Binder edits at the surface of the chaperone IbpA

The target is IbpA from Candidatus Competibacteraceae, a molecular chaperone of the HSP20 (small heat shock protein) family. The site is a face of β-strands and adjoining loops, which a 72-residue minibinder covers mainly with its second and third helices. All structures and changes in binding described here come from computation, not experiment.

Target sequence: MGKNMWVDAGGAGFGPANFAEGAIKPQVDIINADGALIVQVELPGVSEQDIRLSVHQGVLTVAGDKHPHNREEWKREYYVAERAFGAFRRSINLPAGLDEDNAEADFADGVLTVRFPRIGIETLPGKPIPIRPR

Starting binder sequence: HPTPLERRKEEFAFPENDFDLYMKKRRKAWKFLRDLLEKAAKSGSDEDYRAWAEALDEFIRAVAEINRKARQ

In silico complex, binder last:
């Protein structure tokens, strides 16, 4: 593991393309699960329609736009302003052995979950064995 | 037809003091970025993905600049 295969969520090892100055920096967990790699990204206050996902050459890119919902959020006088607003990009290098073409994503409670099935050793050459839902 | 660079400059010129126009232009810019990503996905080419990533980073910077000015 010359580069950290768990991917530096801050993007420091992968150049400025991981985020722009002043952009929000979503928090990321990468979870090893049996049969899958799971990436979870915290995106509080982001609408699902404002999230874009892309996988290209083993890189997952999560892009989005956390925009103001009204004039008050845009130019309000604040006593304290710690909430992050704006557009963002996080790029995550994925390990080998993932079925990137069959990734699934869902967004609930401000958390984006992207699930990458691993290329299954259980599926031998020829016909795969179907997995029945429980 | 304007070049992608000329389109980006026009699309990402956000007003500082007109929320309705800002949101209108911001939504249009976000749609333009979606079109670039769809083009990249269709072609599969590194060049198209790079064009999308560069435009996205410019959009992110433009929004960050407006947000910074709004807090001053």
């Amino acid at each position: 593991m010359g580069k950290n295969m768990w991917v530096d969520a801050g993007g420091a090892g992968f150049g400025p393309a991981n985020f722009a100055e002043g952009a929000i920096k979503p928090q990321v967990d990468i979870i090893n699960a049996d049969g899958a790699l799971i990436v979870q990204v915290e995106l509080p206050g982001v609408s699902e329609q404002d999230i874009r996902l892309s996988v290209h050459q083993g890189v997952l890119t999560v892009a989005g736009d956390k925009h103001p919902h009204n004039r008050e959020e845009w130019k309000r006088e604040y006593y304290v302003a710690e909430r992050a607003f704006g557009a963002f990009r996080r790029s995550i290098n994925l390990p080998a052995g993932l079925d990137e073409d069959n990734a699934e994503a869902d967004f609930a409670d401000g958390v984006l979950t992207v699930r990458f099935p691993r290329i299954g050793i259980e599926t031998l050459p020829g016909k795969p064995i179907p997995i029945r839902p429980r | 037809h304007p070049t992608p660079l000329e389109r980006r400059k026009e699309e990402f010129a956000f007003p500082e003091n007109d929320f309705d126009l800002y949101m209108k232009k911001r939504r249009k810019a976000w749609k333009f970025l979606r079109d670039l990503l769809e083009k990249a996905a269709k072609s599969g080419s590194d060049e198209d993905y790079r064009a999308w990533a560069e435009a996205l980073d410019e959009f992110i910077r433009a929004v960050a600049e407006i947000n910074r000015k709004a807090r001053q």

Each candidate is made from, and compared with, the template, meaning the best design so far. Edited residues always belong to the binder, and the partners they contact belong to the target.

In p.Asp46Tyr, the edit replaces a helix 3 aspartate that hydrogen-bonds to target His56 and Gln57. The predicted effect is negative. Tyrosine only grazes His56, suggesting that its ring cannot make up for the lost polar contacts.

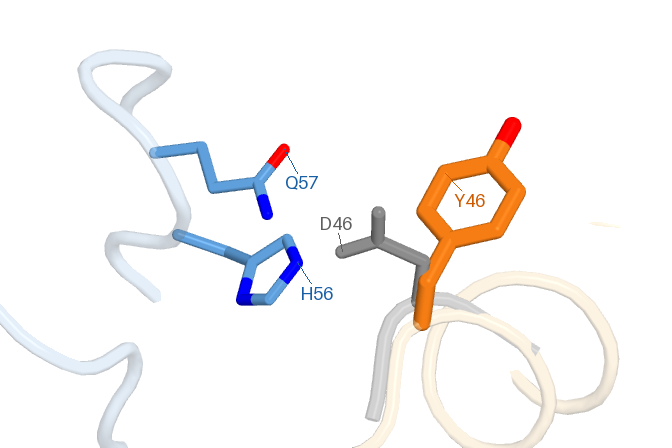
The p.Asp46Tyr edit beside target His56 and Gln57, with the old side chain gray, the new one orange and target residues blue. In every panel, a dashed line is a polar contact in that particular model; some don't hold up in repeat predictions, and the text doesn't count them.

Candidate p.Asn17Glu/p.Ala53Leu/p.Ala62Leu alters a loop asparagine hydrogen-bonded to target Lys75 and two helix 3 alanines without lasting target contacts. It is a better predicted binder and becomes the template. Leu53 rests against target Arg89, while Glu17 and Leu62 have no steady partner. Binder Trp30 and Tyr49 gain hydrogen bonds to target Asp50 and Thr61, respectively. Added packing may contribute, but no edit is isolated.

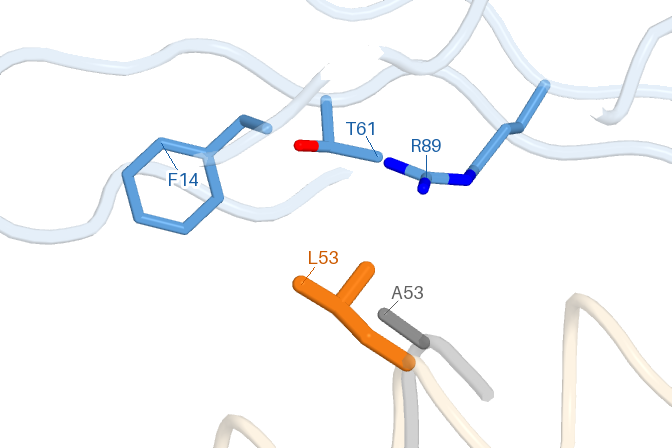
The p.Ala53Leu edit with target Phe14, Thr61 and Arg89.

In p.Tyr49Leu/p.Leu56Val/p.Val63Thr, the original tyrosine touches target His56 and hydrogen-bonds to Thr61, the leucine meets Ala63 and Arg89, and the valine covers Gly86. The combination is predicted to be strongly deleterious. These packing partners remain, and binder Thr63 bonds to the target Ala87 backbone, but the Thr61 bond disappears. Smaller or more polar side chains probably fit the strands less well.

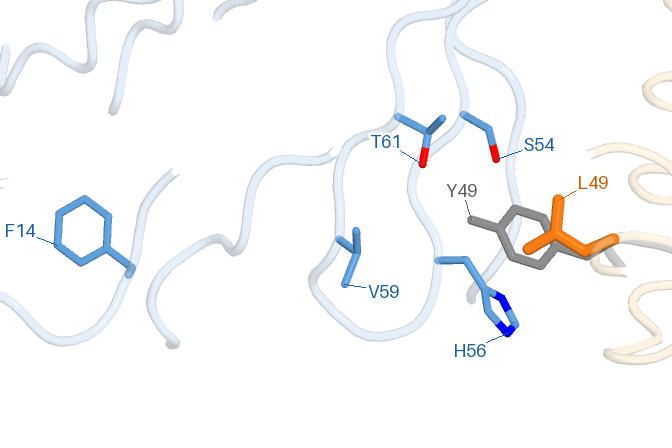
The p.Tyr49Leu edit near target Ser54, His56 and Thr61.

Candidate p.Phe19Tyr/p.Tyr22Glu/p.Leu56Pro changes that leucine and two helix 2 aromatics: Phe19 nestles among target Pro68, Asn70, Arg71 and Trp74, and Tyr22 also touches Trp74. It is expected to hurt greatly. No reliable bound arrangement emerges, perhaps because proline disrupts helix 3 or glutamate removes aromatic packing.

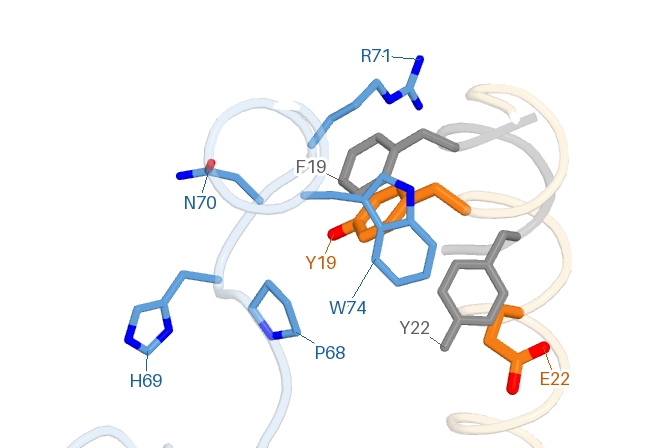
Edits p.Phe19Tyr/p.Tyr22Glu with target Pro68, Asn70, Arg71 and Trp74.

The edit p.Lys28Glu reverses a helix 2 charge that has no persistent target partner. It is predicted to be neutral, and the template stays. Glutamate likewise finds no partner, which probably explains the tolerance, although binder Trp30 loses its bond to target Asp50.

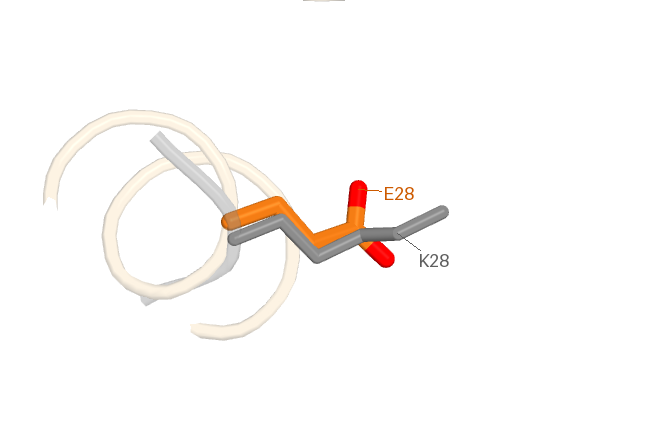
The p.Lys28Glu edit, with no target residue near enough to draw.

In p.Arg26Val/p.Leu37Asn/p.Asp57Phe, the original arginine pairs with target Asp65 and touches His67, the leucine meets Arg52, and the aspartate pairs with Arg89 and touches target Phe19. Binding is predicted to diminish sharply. The binder cannot be placed with confidence, plausibly because salt bridges on both helices are removed along with nonpolar packing.

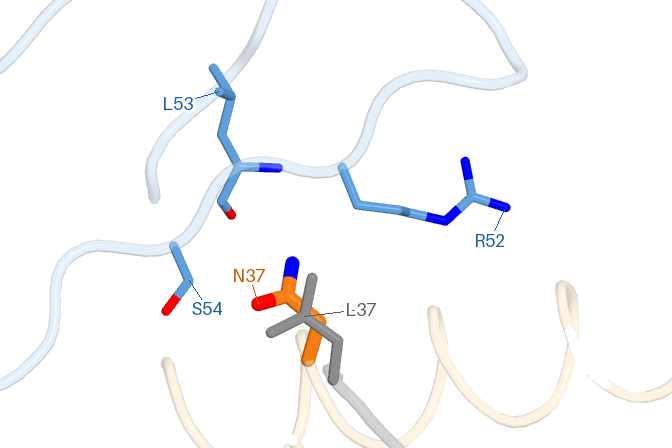
The p.Leu37Asn edit, overlaid on the template's pose, with target Arg52, Leu53 and Ser54.

Candidate p.Asp20Glu lengthens a helix 2 acid that forms a salt bridge with target Arg71. Predicted binding is essentially unchanged, and the edit is not kept. Glutamate makes no lasting contact, so this bridge seems to contribute little.

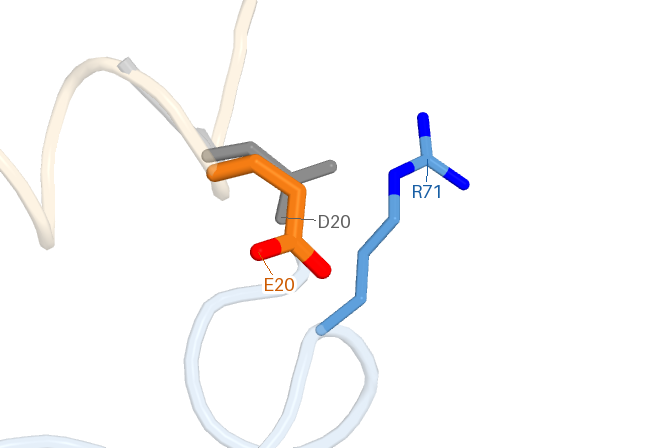
The p.Asp20Glu edit with target Arg71.

The edit p.Asn67Asp, near the end of helix 3, replaces an amide hydrogen-bonded to the target Phe85 backbone. It is predicted to boost binding and joins the template. Aspartate lies against Phe85 and bonds to the Gly86 backbone, while binder Ala70 and Arg71 gain hydrogen bonds to target Lys75 and Tyr78, respectively. A carboxylate readily accepts hydrogen bonds from backbone amides and may thereby seat the helix end. In this template, binder Glu17 also pairs with target Lys75.

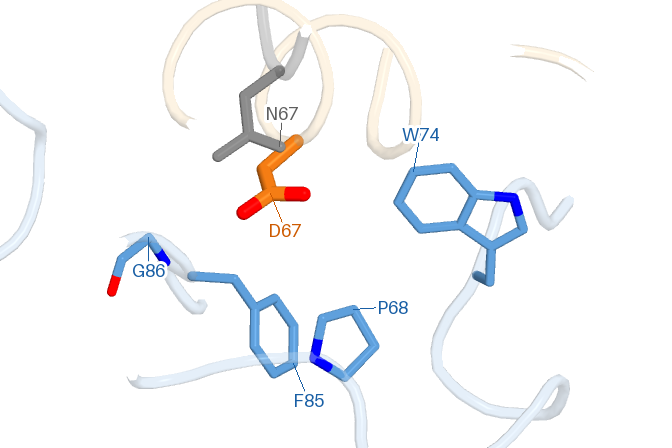
The p.Asn67Asp edit with target Pro68, Trp74, Phe85 and Gly86.

Candidate p.Glu17Lys/p.Arg26Ala/p.Leu53Ile replaces the salt-bridge partners of target Lys75 and Asp65, and the leucine against Arg89. It is a far poorer predicted binder. The binder shifts, with Lys17 meeting target Pro16 and Trp74, Ala26 scarcely reaching Asp65, and Ile53 still on Arg89. Losing both charge pairs is a likely cause.

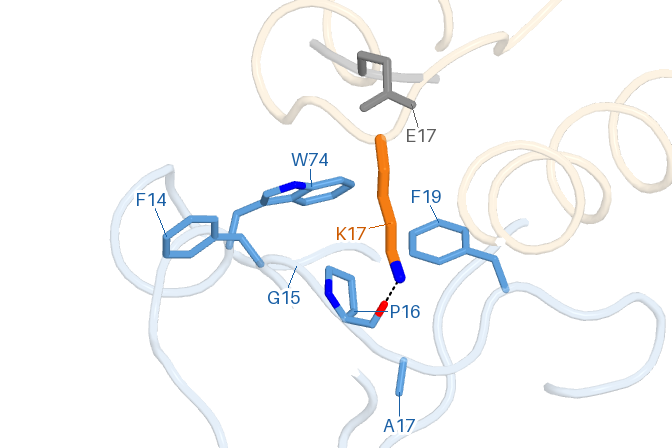
The p.Glu17Lys edit, with the old binder overlaid on the new pose, near target Pro16 and Trp74.

In p.Arg26Gln, only the helix 2 arginine that pairs with target Asp65 and leans on His67 changes. This is expected to hurt. Glutamine hydrogen-bonds to target Asp50 and Asp65, but the binder moves and its Glu17 loses the bridge to Lys75. Neutral hydrogen bonds apparently do not replace arginine's charge and reach.

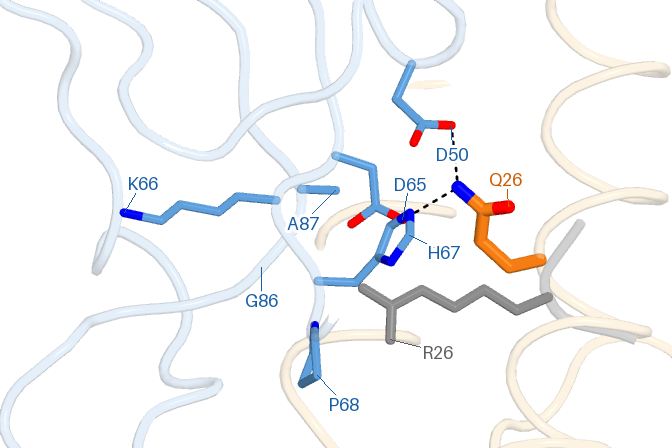
The p.Arg26Gln edit near target Asp50, Asp65 and His67.

Candidate p.Gly44Ala/p.Val63Ser/p.Asp67Thr alters a loop glycine that brushes target His56, the valine over Gly86 and Ala87, and the aspartate at Phe85 and Gly86. The predicted effect is strongly negative. Ala44 has no steady partner, Ser63 touches Gly86 and bonds to the Ala87 backbone, and Thr67 makes only glancing contact. Binder Ala70 loses its backbone bond to target Lys75, suggesting a loosened helix end.

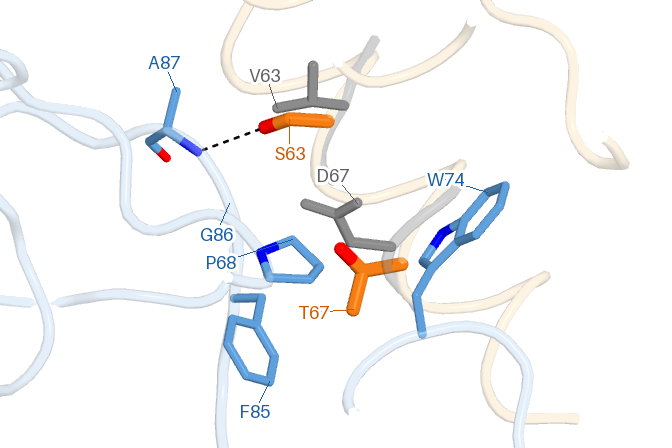
Edits p.Val63Ser/p.Asp67Thr near target Phe85, Gly86 and Ala87.

The edit p.Phe59Tyr adds a hydroxyl to a helix 3 ring lying on target Asp65 and Ala87. It is predicted to be deleterious. Tyrosine keeps both contacts and hydrogen-bonds to Asp65, while binder Arg71 loses its bond to target Tyr78. The contacts do not clearly explain the result, though burying a hydroxyl can be costly.

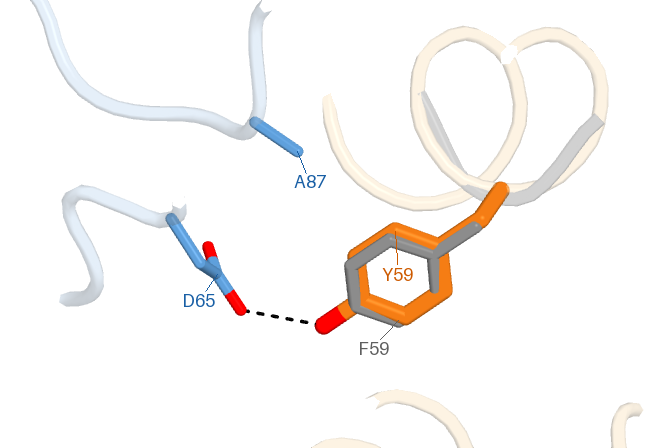
The p.Phe59Tyr edit with target Asp65 and Ala87.

In p.Phe19Ser/p.Leu56Arg/p.Ile60Arg, the original phenylalanine fits the target loop around Trp74, the leucine touches Ala63 and Arg89, and the isoleucine spans Ala87, Phe88 and Arg89. Binding is predicted to diminish greatly. No dependable complex is obtained, probably because nonpolar packing is lost and new positive charges face target Arg89.

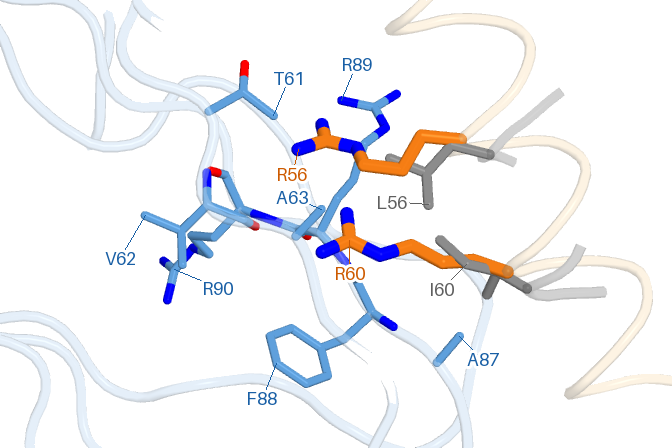
Edits p.Leu56Arg/p.Ile60Arg, overlaid on the template's pose, near target Ala63, Ala87 and Arg89.

Candidate p.Glu17Asp/p.Met23Leu/p.Tyr49Trp changes the acid paired with target Lys75, a methionine on His67, and the tyrosine at His56 and Thr61. It is a poorer predicted binder. Asp17 and Leu23 preserve their contacts, whereas Trp49 touches Ser54 and His56 without bonding to Thr61. Binder Trp52 loses contact with target Ser54 and Thr61, so the larger ring may crowd its neighbor.

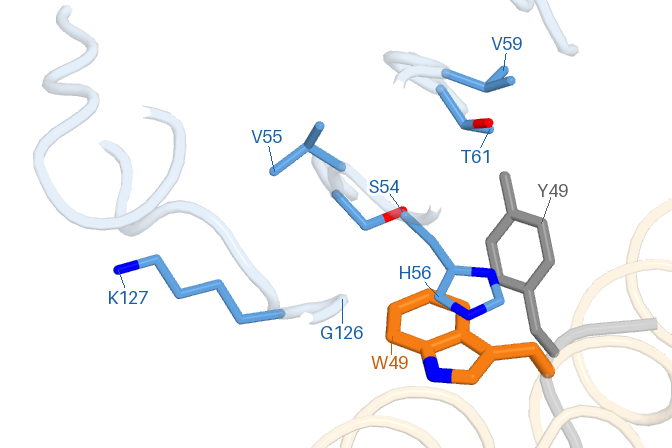
The p.Tyr49Trp edit near target Ser54, His56 and Thr61.

In p.Glu17Tyr/p.Arg26Lys/p.Asp67Asn, the outgoing residues engage target Lys75, Asp65 with His67, and Phe85 with Gly86, respectively. The predicted effect is negative. Lys26 keeps the Asp65 bridge but not the His67 contact, Tyr17 merely brushes Trp74, and Asn67 loses the Gly86 bond. Any of these losses could contribute, and the last agrees with the earlier preference for aspartate.

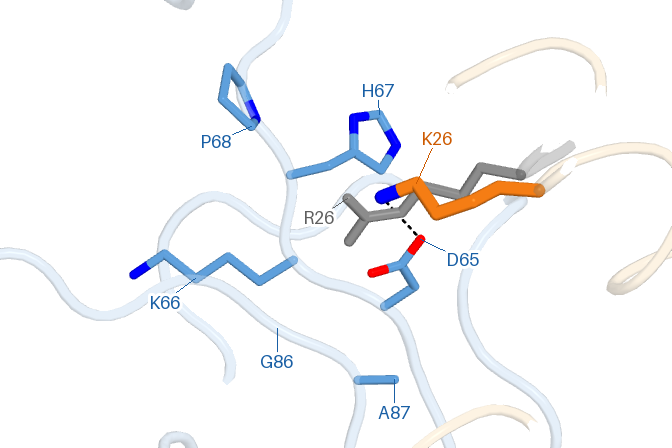
The p.Arg26Lys edit near target Asp65 and His67.

Candidate p.Phe59Gln/p.Ile66Leu/p.Ala70Arg replaces the ring on target Asp65 and Ala87, an isoleucine on Trp74, and an alanine that touches Trp74 and shares a backbone hydrogen bond with Lys75. It is expected to hurt severely. Gln59 and Leu66 make no lasting contacts, although Arg70 touches Trp74 and bonds to its backbone. Lost nonpolar packing along helix 3 probably outweighs that bond.

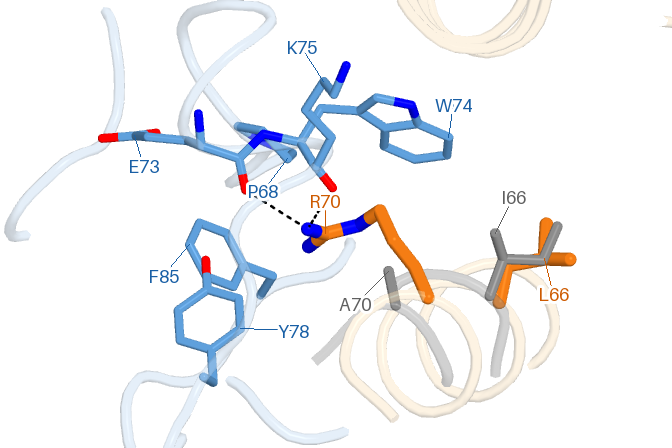
Edits p.Ile66Leu/p.Ala70Arg near target Trp74, Lys75 and Tyr78.

In p.Glu16Pro/p.Ile60Arg/p.Ile66Asn, the original loop glutamate skims target Trp74 and Lys75, Ile60 covers Ala87 through Arg89, and Ile66 meets Trp74. The set is predicted to be highly deleterious. The binder's placement becomes uncertain, as in the other candidate carrying Arg60. Repulsion from target Arg89 is plausible, but neither candidate isolates it.

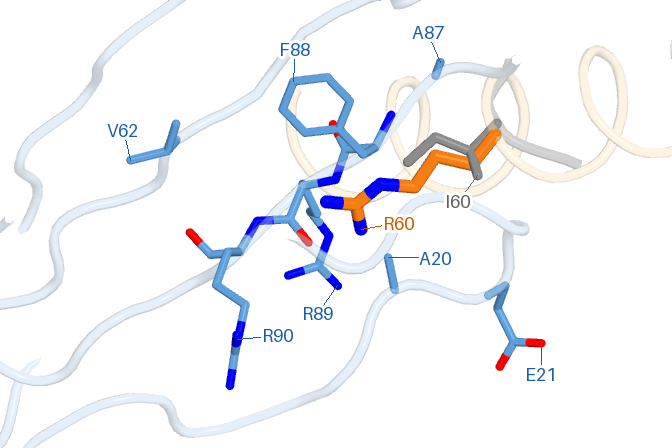
The p.Ile60Arg edit, overlaid on the template's pose, near target Ala87, Phe88 and Arg89.

The best design overall carries p.Asn17Glu/p.Ala53Leu/p.Ala62Leu/p.Asn67Asp. It is a far better predicted binder than the starting design, and its interface is modelled with confidence.

Final binder sequence: HPTPLERRKEEFAFPEEDFDLYMKKRRKAWKFLRDLLEKAAKSGSDEDYRAWLEALDEFIRLVAEIDRKARQ

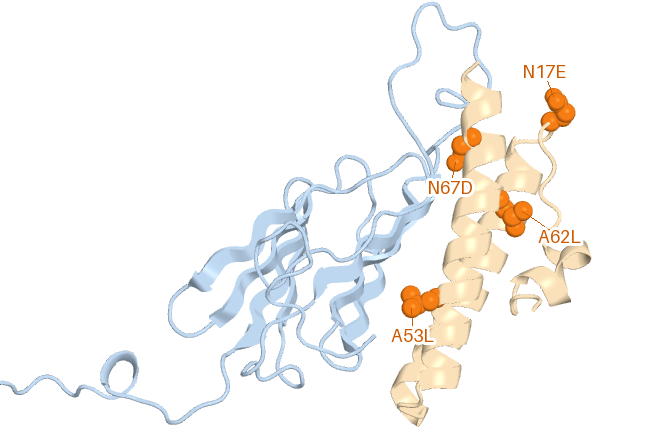
The final complex, with the target pale blue, the binder pale orange and side chains differing from the start as orange spheres.

The predictions favor a binder that covers the target's strands with nonpolar side chains: Trp30, Trp52, Leu53, Leu56, Phe59, Ile60 and Val63. A second group, binder Phe19, Tyr22, Ile66 and Ala70, gathers around target Trp74. Support for these positions comes mostly from modelled contacts and combined edits, with only the preference for phenylalanine over tyrosine at 59 tested alone.

Among polar contacts, single edits favor arginine at binder position 26 for target Asp65, aspartate at 46 for His56 and Gln57, and aspartate at 67 for the Gly86 backbone. Less direct evidence supports tyrosine at 49 for target Thr61 and acids at 17 and 57 for Lys75 and Arg89, while binder positions 20 and 28 tolerate glutamate. The predictions argue against shrinking the nonpolar core or making it polar, removing the positive charge opposite target Asp65, placing arginine against target Arg89, and putting proline within helix 3.